Design review of a minibinder against a plant Fe2OG dioxygenase

The target is an Fe2OG dioxygenase domain-containing protein from flowering plants (Mesangiospermae). Its binding site is a largely hydrophobic stretch of beta strands and flanking loops, with a few charged side chains among them.

Target sequence: MQVLRYKRSQYYSLHCDYFNNITHIKKGGQRVATMLMYLNDDVEGGETYFPMASAGECSCGGMMVRGLCVKPSQGDALLFWSLGLNGRLDPNTSHAGCPVLRGEKWSATKWMRERTVS

Starting binder, 88 residues: MSSRFDSEGAKPVTVTFEGAEYELYLFYPPDEPDRRPLLVVIRLDEEQFEDLDPDEDDVDIYVDKAIEILRAAARQSGFPLSLRDLFR

In silico complex, binder last:
């Protein structure tokens, strides 16, 4: 599990959480899902943006985009997959960390792999 | 305020876990509304977070709680996730 702090102007560009490198897959299997928890919410911006999770519009770090933006809310946990039910990579799960405009964003991320470690 | 999810497409599902109720918000791709949800958002109890220090406190327990709430939801009849979808 990883605890991350994003300072003002920090962001994370659009990506998917699955590995593209077979070396990482051999070490612990593919990433199948991600749990992200917001640890604080005294922050402006810093949304988690999912372009394929909604047909609506939302604000991502002050920019209007199409999709779903989940605003930081302390104690909210986001679960999303990187593999489809057929076991193939699912690009619909692409997401971004929107720019932090004020304050600091604290989050915890747990990547779950094909082989569960009890 | 759950208002950040009241715009189109999100309906909460209530799950009881250890005597408390939790709201789960399920989001689907617009083209595939009948598949497994693309994203699930769980709102945990806020009182336990008011004094949280992410640098010093063990935050794993809260992430593990969210996972167990999902496992409880997956055992409910008609819930759109199964335990298979949650890594056995």
């Amino acid at each position: 599990m990883q605890v991350l702090r994003y300072k003002r102007s920090q962001y994370y560009s659009l990506h998917c959480d699955y590995f593209n490198n077979i070396t990482h897959i051999k070490k612990g299997g593919q990433r199948v899902a991600t749990m992200l928890m917001y640890l604080n919410d005294d922050v402006e911006g810093g949304e988690t943006y999912f372009p394929m999770a909604s047909a609506g519009e939302c604000s991502c770090g002050g920019m209007m985009v199409r999709g779903l933006c989940v605003k930081p809310s302390q104690g909210d946990a986001l679960l999303f997959w990187s593999l489809g039910l057929n076991g193939r990579l699912d690009p619909n799960t692409s997401h971004a960390g929107c720019p932090v405009l004020r304050g600091e964003k604290w989050s915890a991320t747990k990547w779950m792999r094909e082989r569960t470690v009890s | 305020m759950s208002s950040r999810f009241d715009s189109e497409g999100a309906k909460p599902v209530t799950v009881t876990f250890e005597g408390a109720e939790y709201e789960l918000y399920l989001f689907y791709p617009p083209d595939e509304p009948d598949r497994r949800p693309l994203l699930v958002v769980i709102r945990l109890d806020e009182e336990q977070f008011e004094d949280l220090d992410p640098d010093e406190d063990d935050v794993d327990i809260y992430v593990d709680k969210a996972i167990e709430i999902l496992r409880a939801a997956a055992r409910q009849s008609g819930f759109p996730l199964s335990l298979r979808d949650l890594f056995r």

At the start, the binder's third strand pairs with the target backbone at Gly75, Ala77 and Leu79. Its second helix covers target Met35, Met37 and Lys110, and its third helix lies by target Trp81 and Met112. All structures and outcomes here are computed, not measured, with each change judged from a model's assessment of the interface.

The first variant changes arginine 4 to proline and glutamate 32 to histidine, both in binder loops. Arg4 rests on target Ser73, while Glu32 only grazes target Asn92. The pair is predicted to be tolerated, without benefit, and the starting sequence remains the working design. Neither new residue holds a steady contact, which suggests that the old ones contribute little.

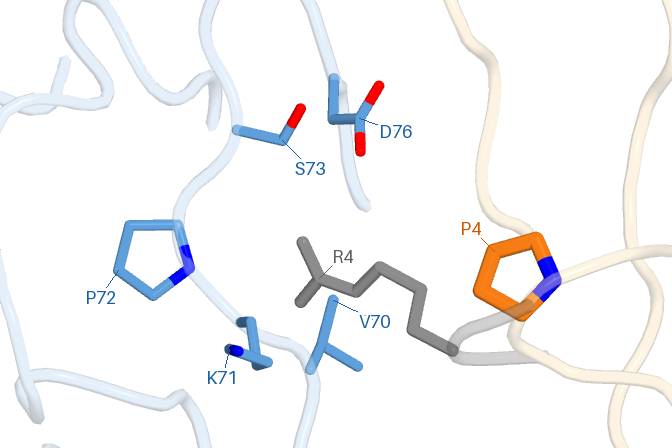
Arginine 4 to proline near target Val70 to Ser73 and Asp76, with the old side chain gray, the new one orange and target residues blue. Each close-up shows one of several predicted models, with close polar atoms joined by dashes; some don't hold up in repeat predictions, and the text doesn't count them.

Changing tyrosine 62 to alanine removes a second-helix ring that lies against target Met37. Predicted binding is about the same, and tyrosine stays. Alanine still reaches Met37, so the ring appears dispensable, although a nearby binder loop loses contacts with target Leu39 and Trp106.

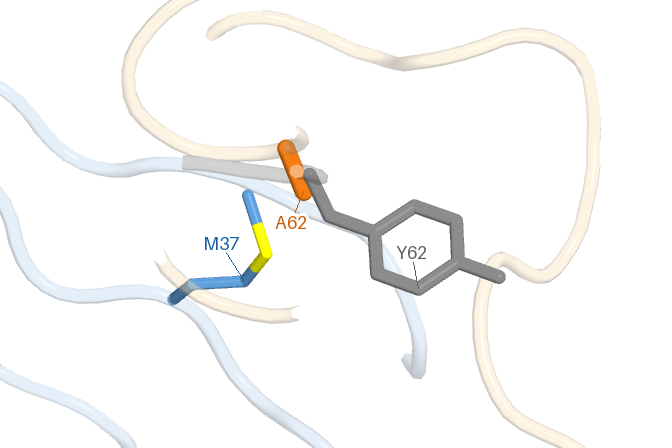
Tyrosine 62 to alanine, beside target Met37.

In that loop, proline 54 to glutamine replaces a residue that sits against target Leu39 and Trp106. This variant is predicted to bind worse and is set aside. Glutamine only brushes Leu39, neighboring loop contacts disappear, and binder Phe49 loses its backbone hydrogen bond to target Gln74. Proline probably supplies both a nonpolar surface and a fixed loop shape that flexible, polar glutamine cannot.

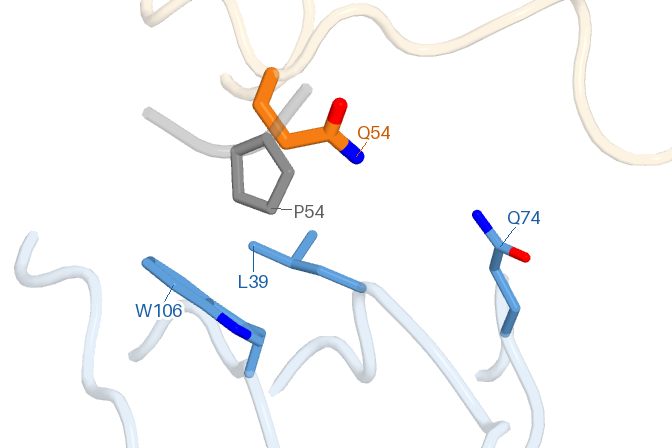
Proline 54 to glutamine, with target Leu39, Gln74 and Trp106.

The next variant combines isoleucine 42 to valine, in the third strand, with aspartate 85 to leucine, in the third helix. Ile42 pairs through its backbone with target Ala77, and Asp85 touches target Leu85. The combination is predicted to be advantageous and becomes the working design. Val42 keeps the pairing, while the new leucine hardly meets target Leu85. Elsewhere, binder Arg36 gains a salt bridge to target Asp90, and binder Ile67 and Leu70 replace Val63 against target Met35, though some packing on target Trp81 is lost. The benefit may come from this resettling, and neither change can be credited alone.

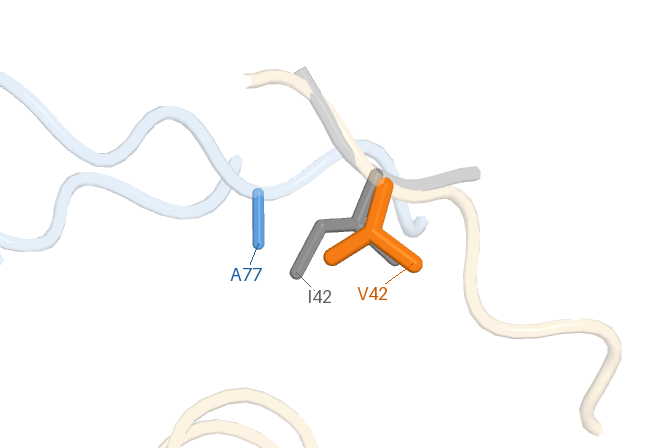
Isoleucine 42 to valine, opposite target Ala77.

Tyrosine 62 to glutamate returns to the position over target Met37. By the model, this variant is less likely to bind, and it is dropped. Glutamate still touches Met37, but binder Ile67 leaves target Met35 and binder Leu52 leaves target Leu39. Since alanine is tolerated here in the starting design, a charge beside a nonpolar patch is a likelier cause than the missing ring.

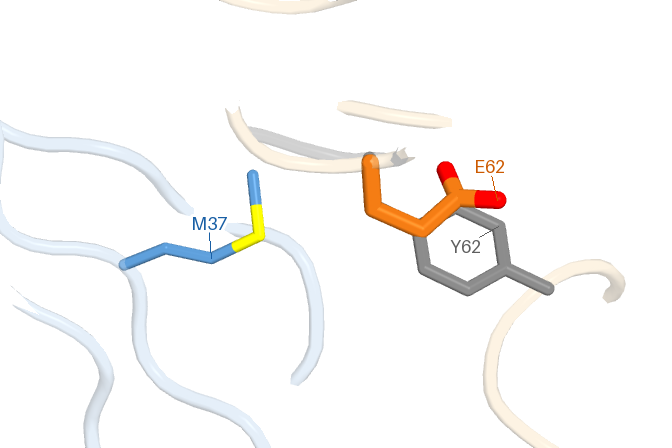
Tyrosine 62 to glutamate, beside target Met37.

Aspartate 55 to tyrosine and leucine 83 to valine come together. In the binder, loop residue Asp55 lies against target Trp106, and third-helix Leu83 against target Trp81. The pair is predicted to be damaging and is not kept. Both new residues still meet their tryptophans, and although binder Ser82 loses Trp81, binder Arg36 gains it. The contacts do not explain the result.

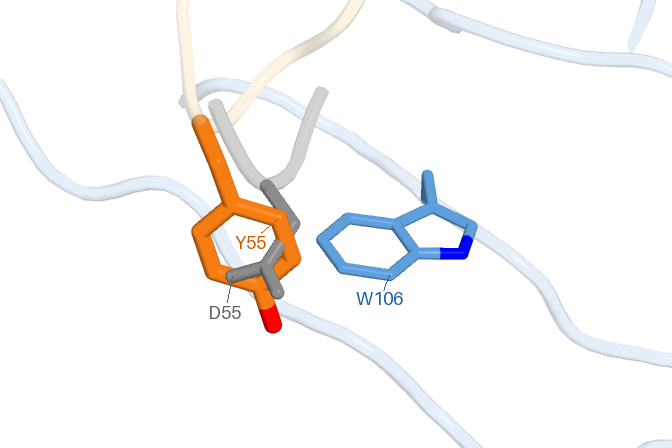
Aspartate 55 to tyrosine, next to target Trp106.

Leucine 38 to isoleucine alters the loop just before the third strand, where leucine touches target Met52, Ala53 and Asn92. The model finds binding about as likely as before, so the working design stands. Isoleucine holds Met52 and Ala53 but not Asn92, suggesting that exact side-chain shape matters little here.

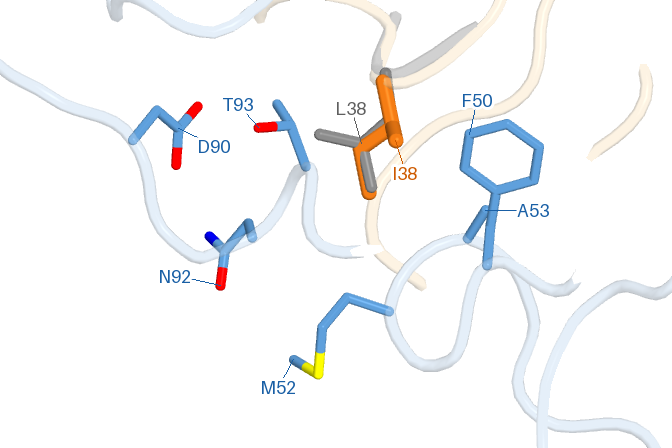
Leucine 38 to isoleucine, among target Phe50, Met52, Ala53 and Asn92.

Another loop variant changes tyrosine 28 to asparagine and proline 30 to alanine. Tyr28 skims target Ala53, and Pro30 rests on target Ser54 and Ala55. The changes are predicted to be neutral and are not carried forward. Asn28 remains peripheral, while backbone hydrogen bonds form from binder Ala30 to target Met52 and from binder Leu38 to target Trp81. Lost second-helix packing on target Met35 may offset them.

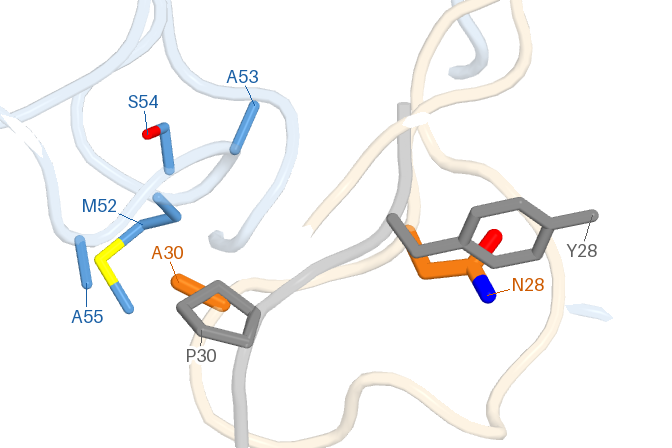
Proline 30 to alanine and tyrosine 28 to asparagine, along target Met52 to Ala55.

In the second strand, phenylalanine 27 to tyrosine adds a hydroxyl to a ring lying on target Leu68. Predicted binding hardly moves, and phenylalanine is retained. Tyrosine makes the same contact, so the shared ring probably does the work.

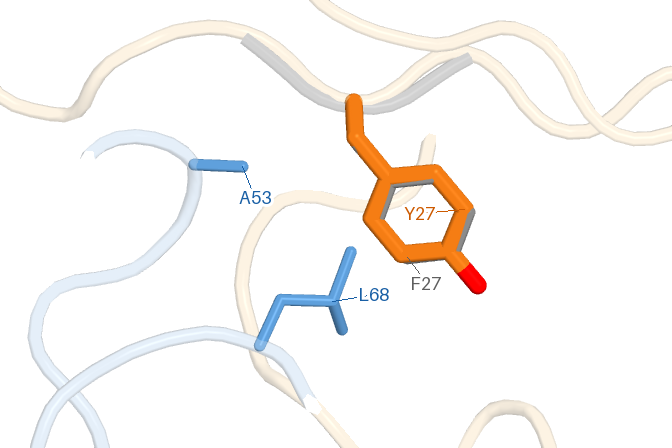
Phenylalanine 27 to tyrosine, with target Ala53 and Leu68.

Leucine 38 to proline again replaces the side chain touching target Met52, Ala53 and Asn92. This variant is predicted to bind better and becomes the working design. Proline gives up that packing and accepts a hydrogen bond from target Trp81 through its backbone. The preceding binder loop also resettles: Arg35 pairs with the backbone of target Leu85, Pro37 leans on that leucine, and Arg36 bonds to the backbone of target Met52. A backbone bond to Trp81 also appears in the neutral variant at positions 28 and 30, so the gain more plausibly comes from proline holding the whole loop in a suitable shape.

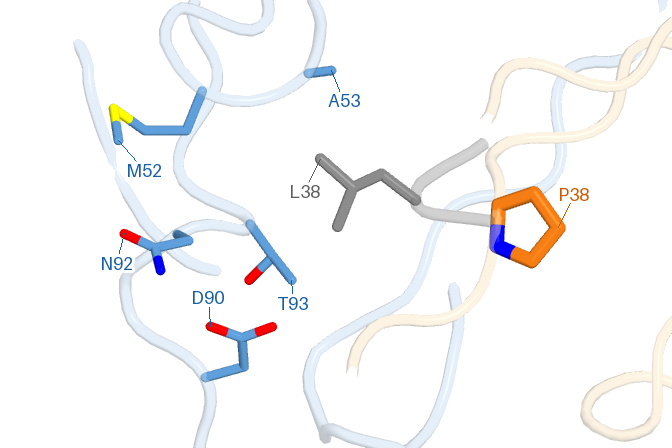
Leucine 38 to proline, with target Met52, Ala53, Asp90, Asn92 and Thr93.

Phenylalanine 87 to arginine replaces a third-helix ring that sits on target Met112. The change is predicted to be severely damaging and is discarded. Arginine makes only a glancing contact with target Arg115, and neighboring binder Leu86 loses target Ala33, Leu79 and Trp81. The ring probably seats the helix end on a hydrophobic patch that suits a charged side chain poorly.

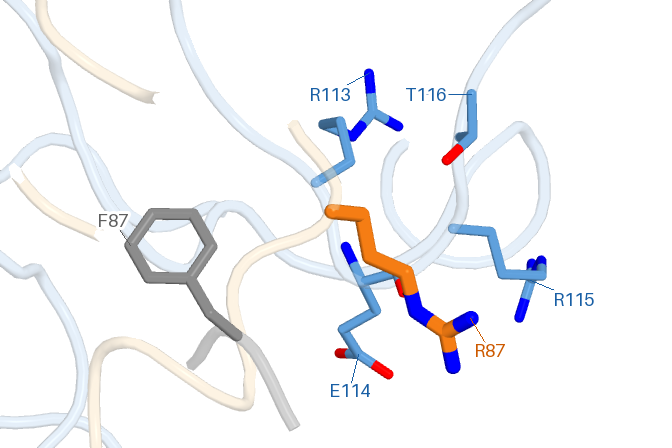
Phenylalanine 87 to arginine near target Arg113 to Thr116, with the old binder overlaid on the new pose.

Leucine 86 to isoleucine is then paired with phenylalanine 87 to arginine. Leu86 contacts target Ala33, Leu79 and Trp81, and both old residues touch target Met112. Predicted binding is worse than for the working design, which is unchanged. Neither new residue keeps a stable hold on the target. The arginine could account for the loss, so the isoleucine's own effect is unclear.

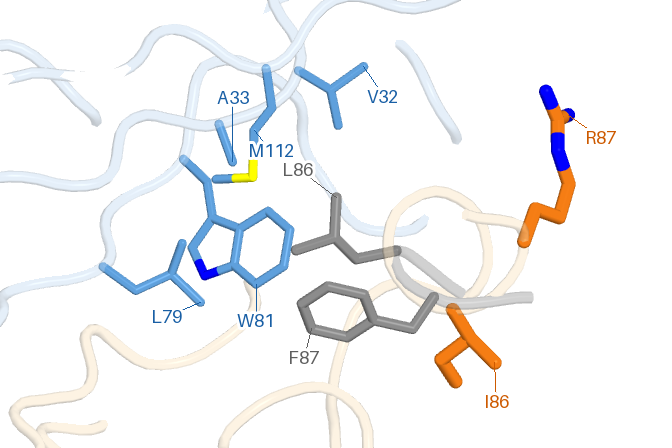
Leucine 86 to isoleucine and phenylalanine 87 to arginine, with target Val32, Ala33, Leu79, Trp81 and Met112.

Earlier in the same helix, serine 82 to aspartate changes a residue that touches target Trp81. It is predicted to be tolerated but brings no gain, and serine stays. Aspartate just grazes target Leu85, while binder Leu83 takes up contact with Trp81, which may compensate.

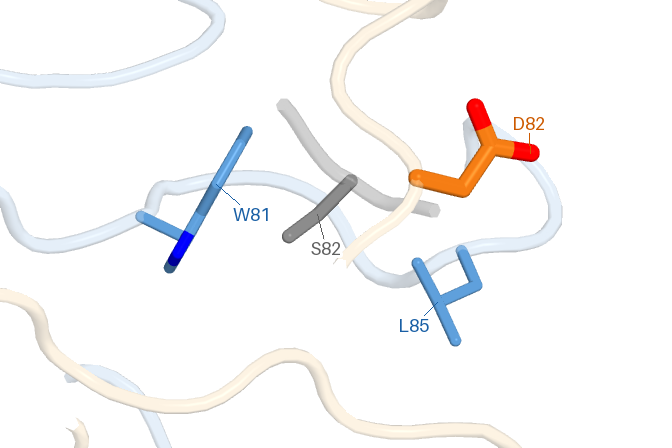
Serine 82 to aspartate, near target Trp81 and Leu85.

The next changes are leucine 39 to glutamine and serine 77 to histidine. Binder Leu39, in the third strand, nestles among target Phe50, Leu68, Leu78 and Phe80, whereas loop residue Ser77 has no lasting contact. The model makes this variant less likely to bind, and it is not adopted. Glutamine keeps the phenylalanines but loses the leucines, and histidine remains off the target. A polar amide in a hydrophobic pocket is the likely cause, though the two changes are not separated.

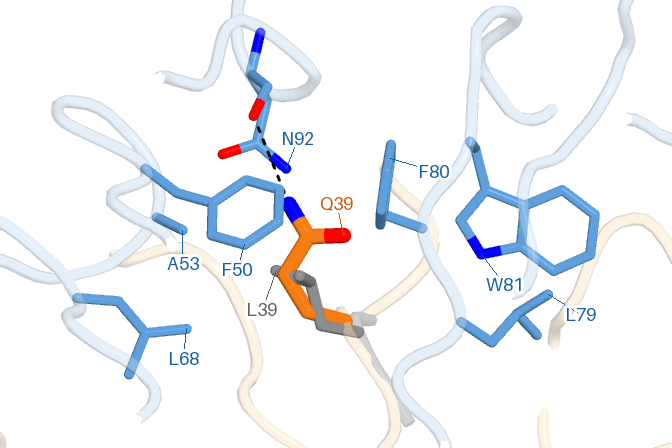
Leucine 39 to glutamine, with target Phe50, Leu68, Phe80 and their neighbors.

Valine 41 to tyrosine and valine 59 to tryptophan enlarge two small side chains. Val41, in the third strand, touches target Asp76, and Val59, in the second helix, touches target Leu39. Together they are predicted to bind worse, so both valines stay. Tyrosine adds target Val70 and Leu78 and a hydrogen bond to Asp76, while tryptophan adds target Met37 and Gln74. Binder Leu52 loses target Leu39. The extra bulk may strain the fit despite the added contacts, but either change could be responsible.

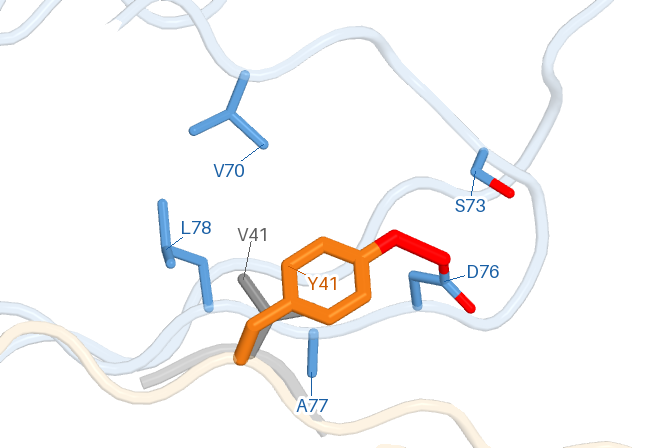
Valine 41 to tyrosine, with target Val70, Ser73 and Asp76 to Leu78.

Phenylalanine 49 to leucine comes with phenylalanine 87 to arginine. Phe49, in the first helix, lies over target Gln74 and Gly75, and Phe87 rests on target Met112. The pair is predicted to be damaging and is left out. Leu49 keeps the packing and backbone hydrogen bond at Gln74 but loses Gly75, and Arg87 finds no steady partner. The arginine is again a sufficient explanation, so little can be concluded about leucine.

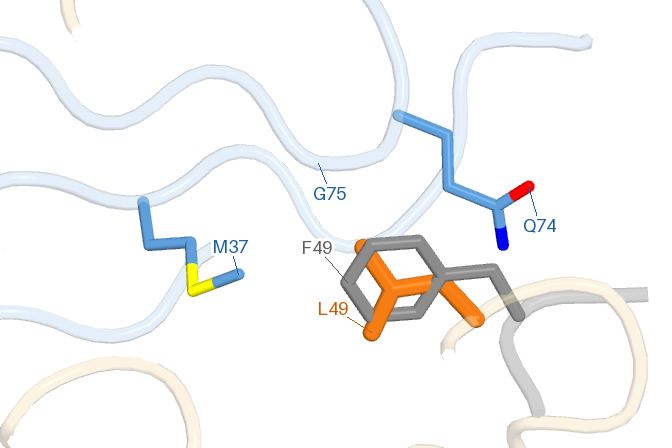
Phenylalanine 49 to leucine, with target Met37, Gln74 and Gly75.

The best design overall carries isoleucine 42 to valine, aspartate 85 to leucine and leucine 38 to proline. It is predicted to bind far better than the starting design, and its interface is modelled with confidence.

Final sequence: MSSRFDSEGAKPVTVTFEGAEYELYLFYPPDEPDRRPPLVVVRLDEEQFEDLDPDEDDVDIYVDKAIEILRAAARQSGFPLSLRLLFR

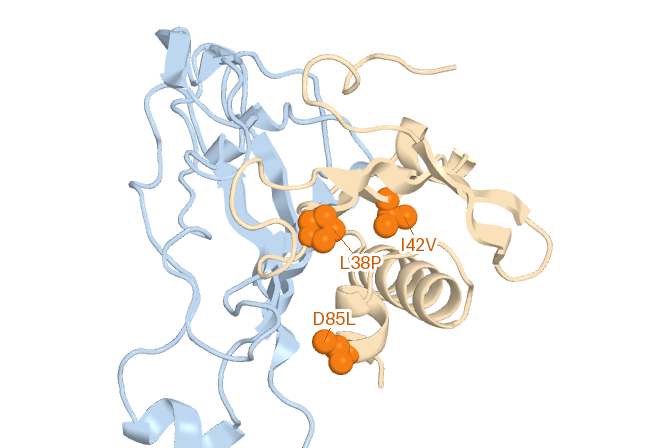
The whole final complex, with the target pale blue, the binder pale orange and the changed side chains as orange spheres.

Against this target, the predictions favor a binder strand whose residues 40, 42 and 44 pair with the backbone of target Leu79, Ala77 and Gly75, entered through a loop with proline at 38. They favor nonpolar anchors around it: binder Leu39 in the pocket by target Phe50 and Phe80, binder Pro54 against target Leu39 and Trp106, and binder Leu86 and Phe87 by target Met112. The second helix covers target Met35 and Met37. Salt bridges from binder Arg36, Arg43 and Asp64 to target Asp90, Asp76 and Lys110 complete the modelled interface, though no variant changes those residues. Binder Val42 and Leu85 are supported only as a pair.

The predictions tolerate the substitutions tried at binder positions 4, 27, 28, 30, 32 and 82, as well as alanine at 62. They argue most strongly against arginine at 87, and plainly against glutamate at 62 and glutamine at 54. On the weaker evidence of paired changes, they also disfavor a polar residue at 39, large aromatics at 41 and 59 together, and tyrosine at 55 combined with valine at 83.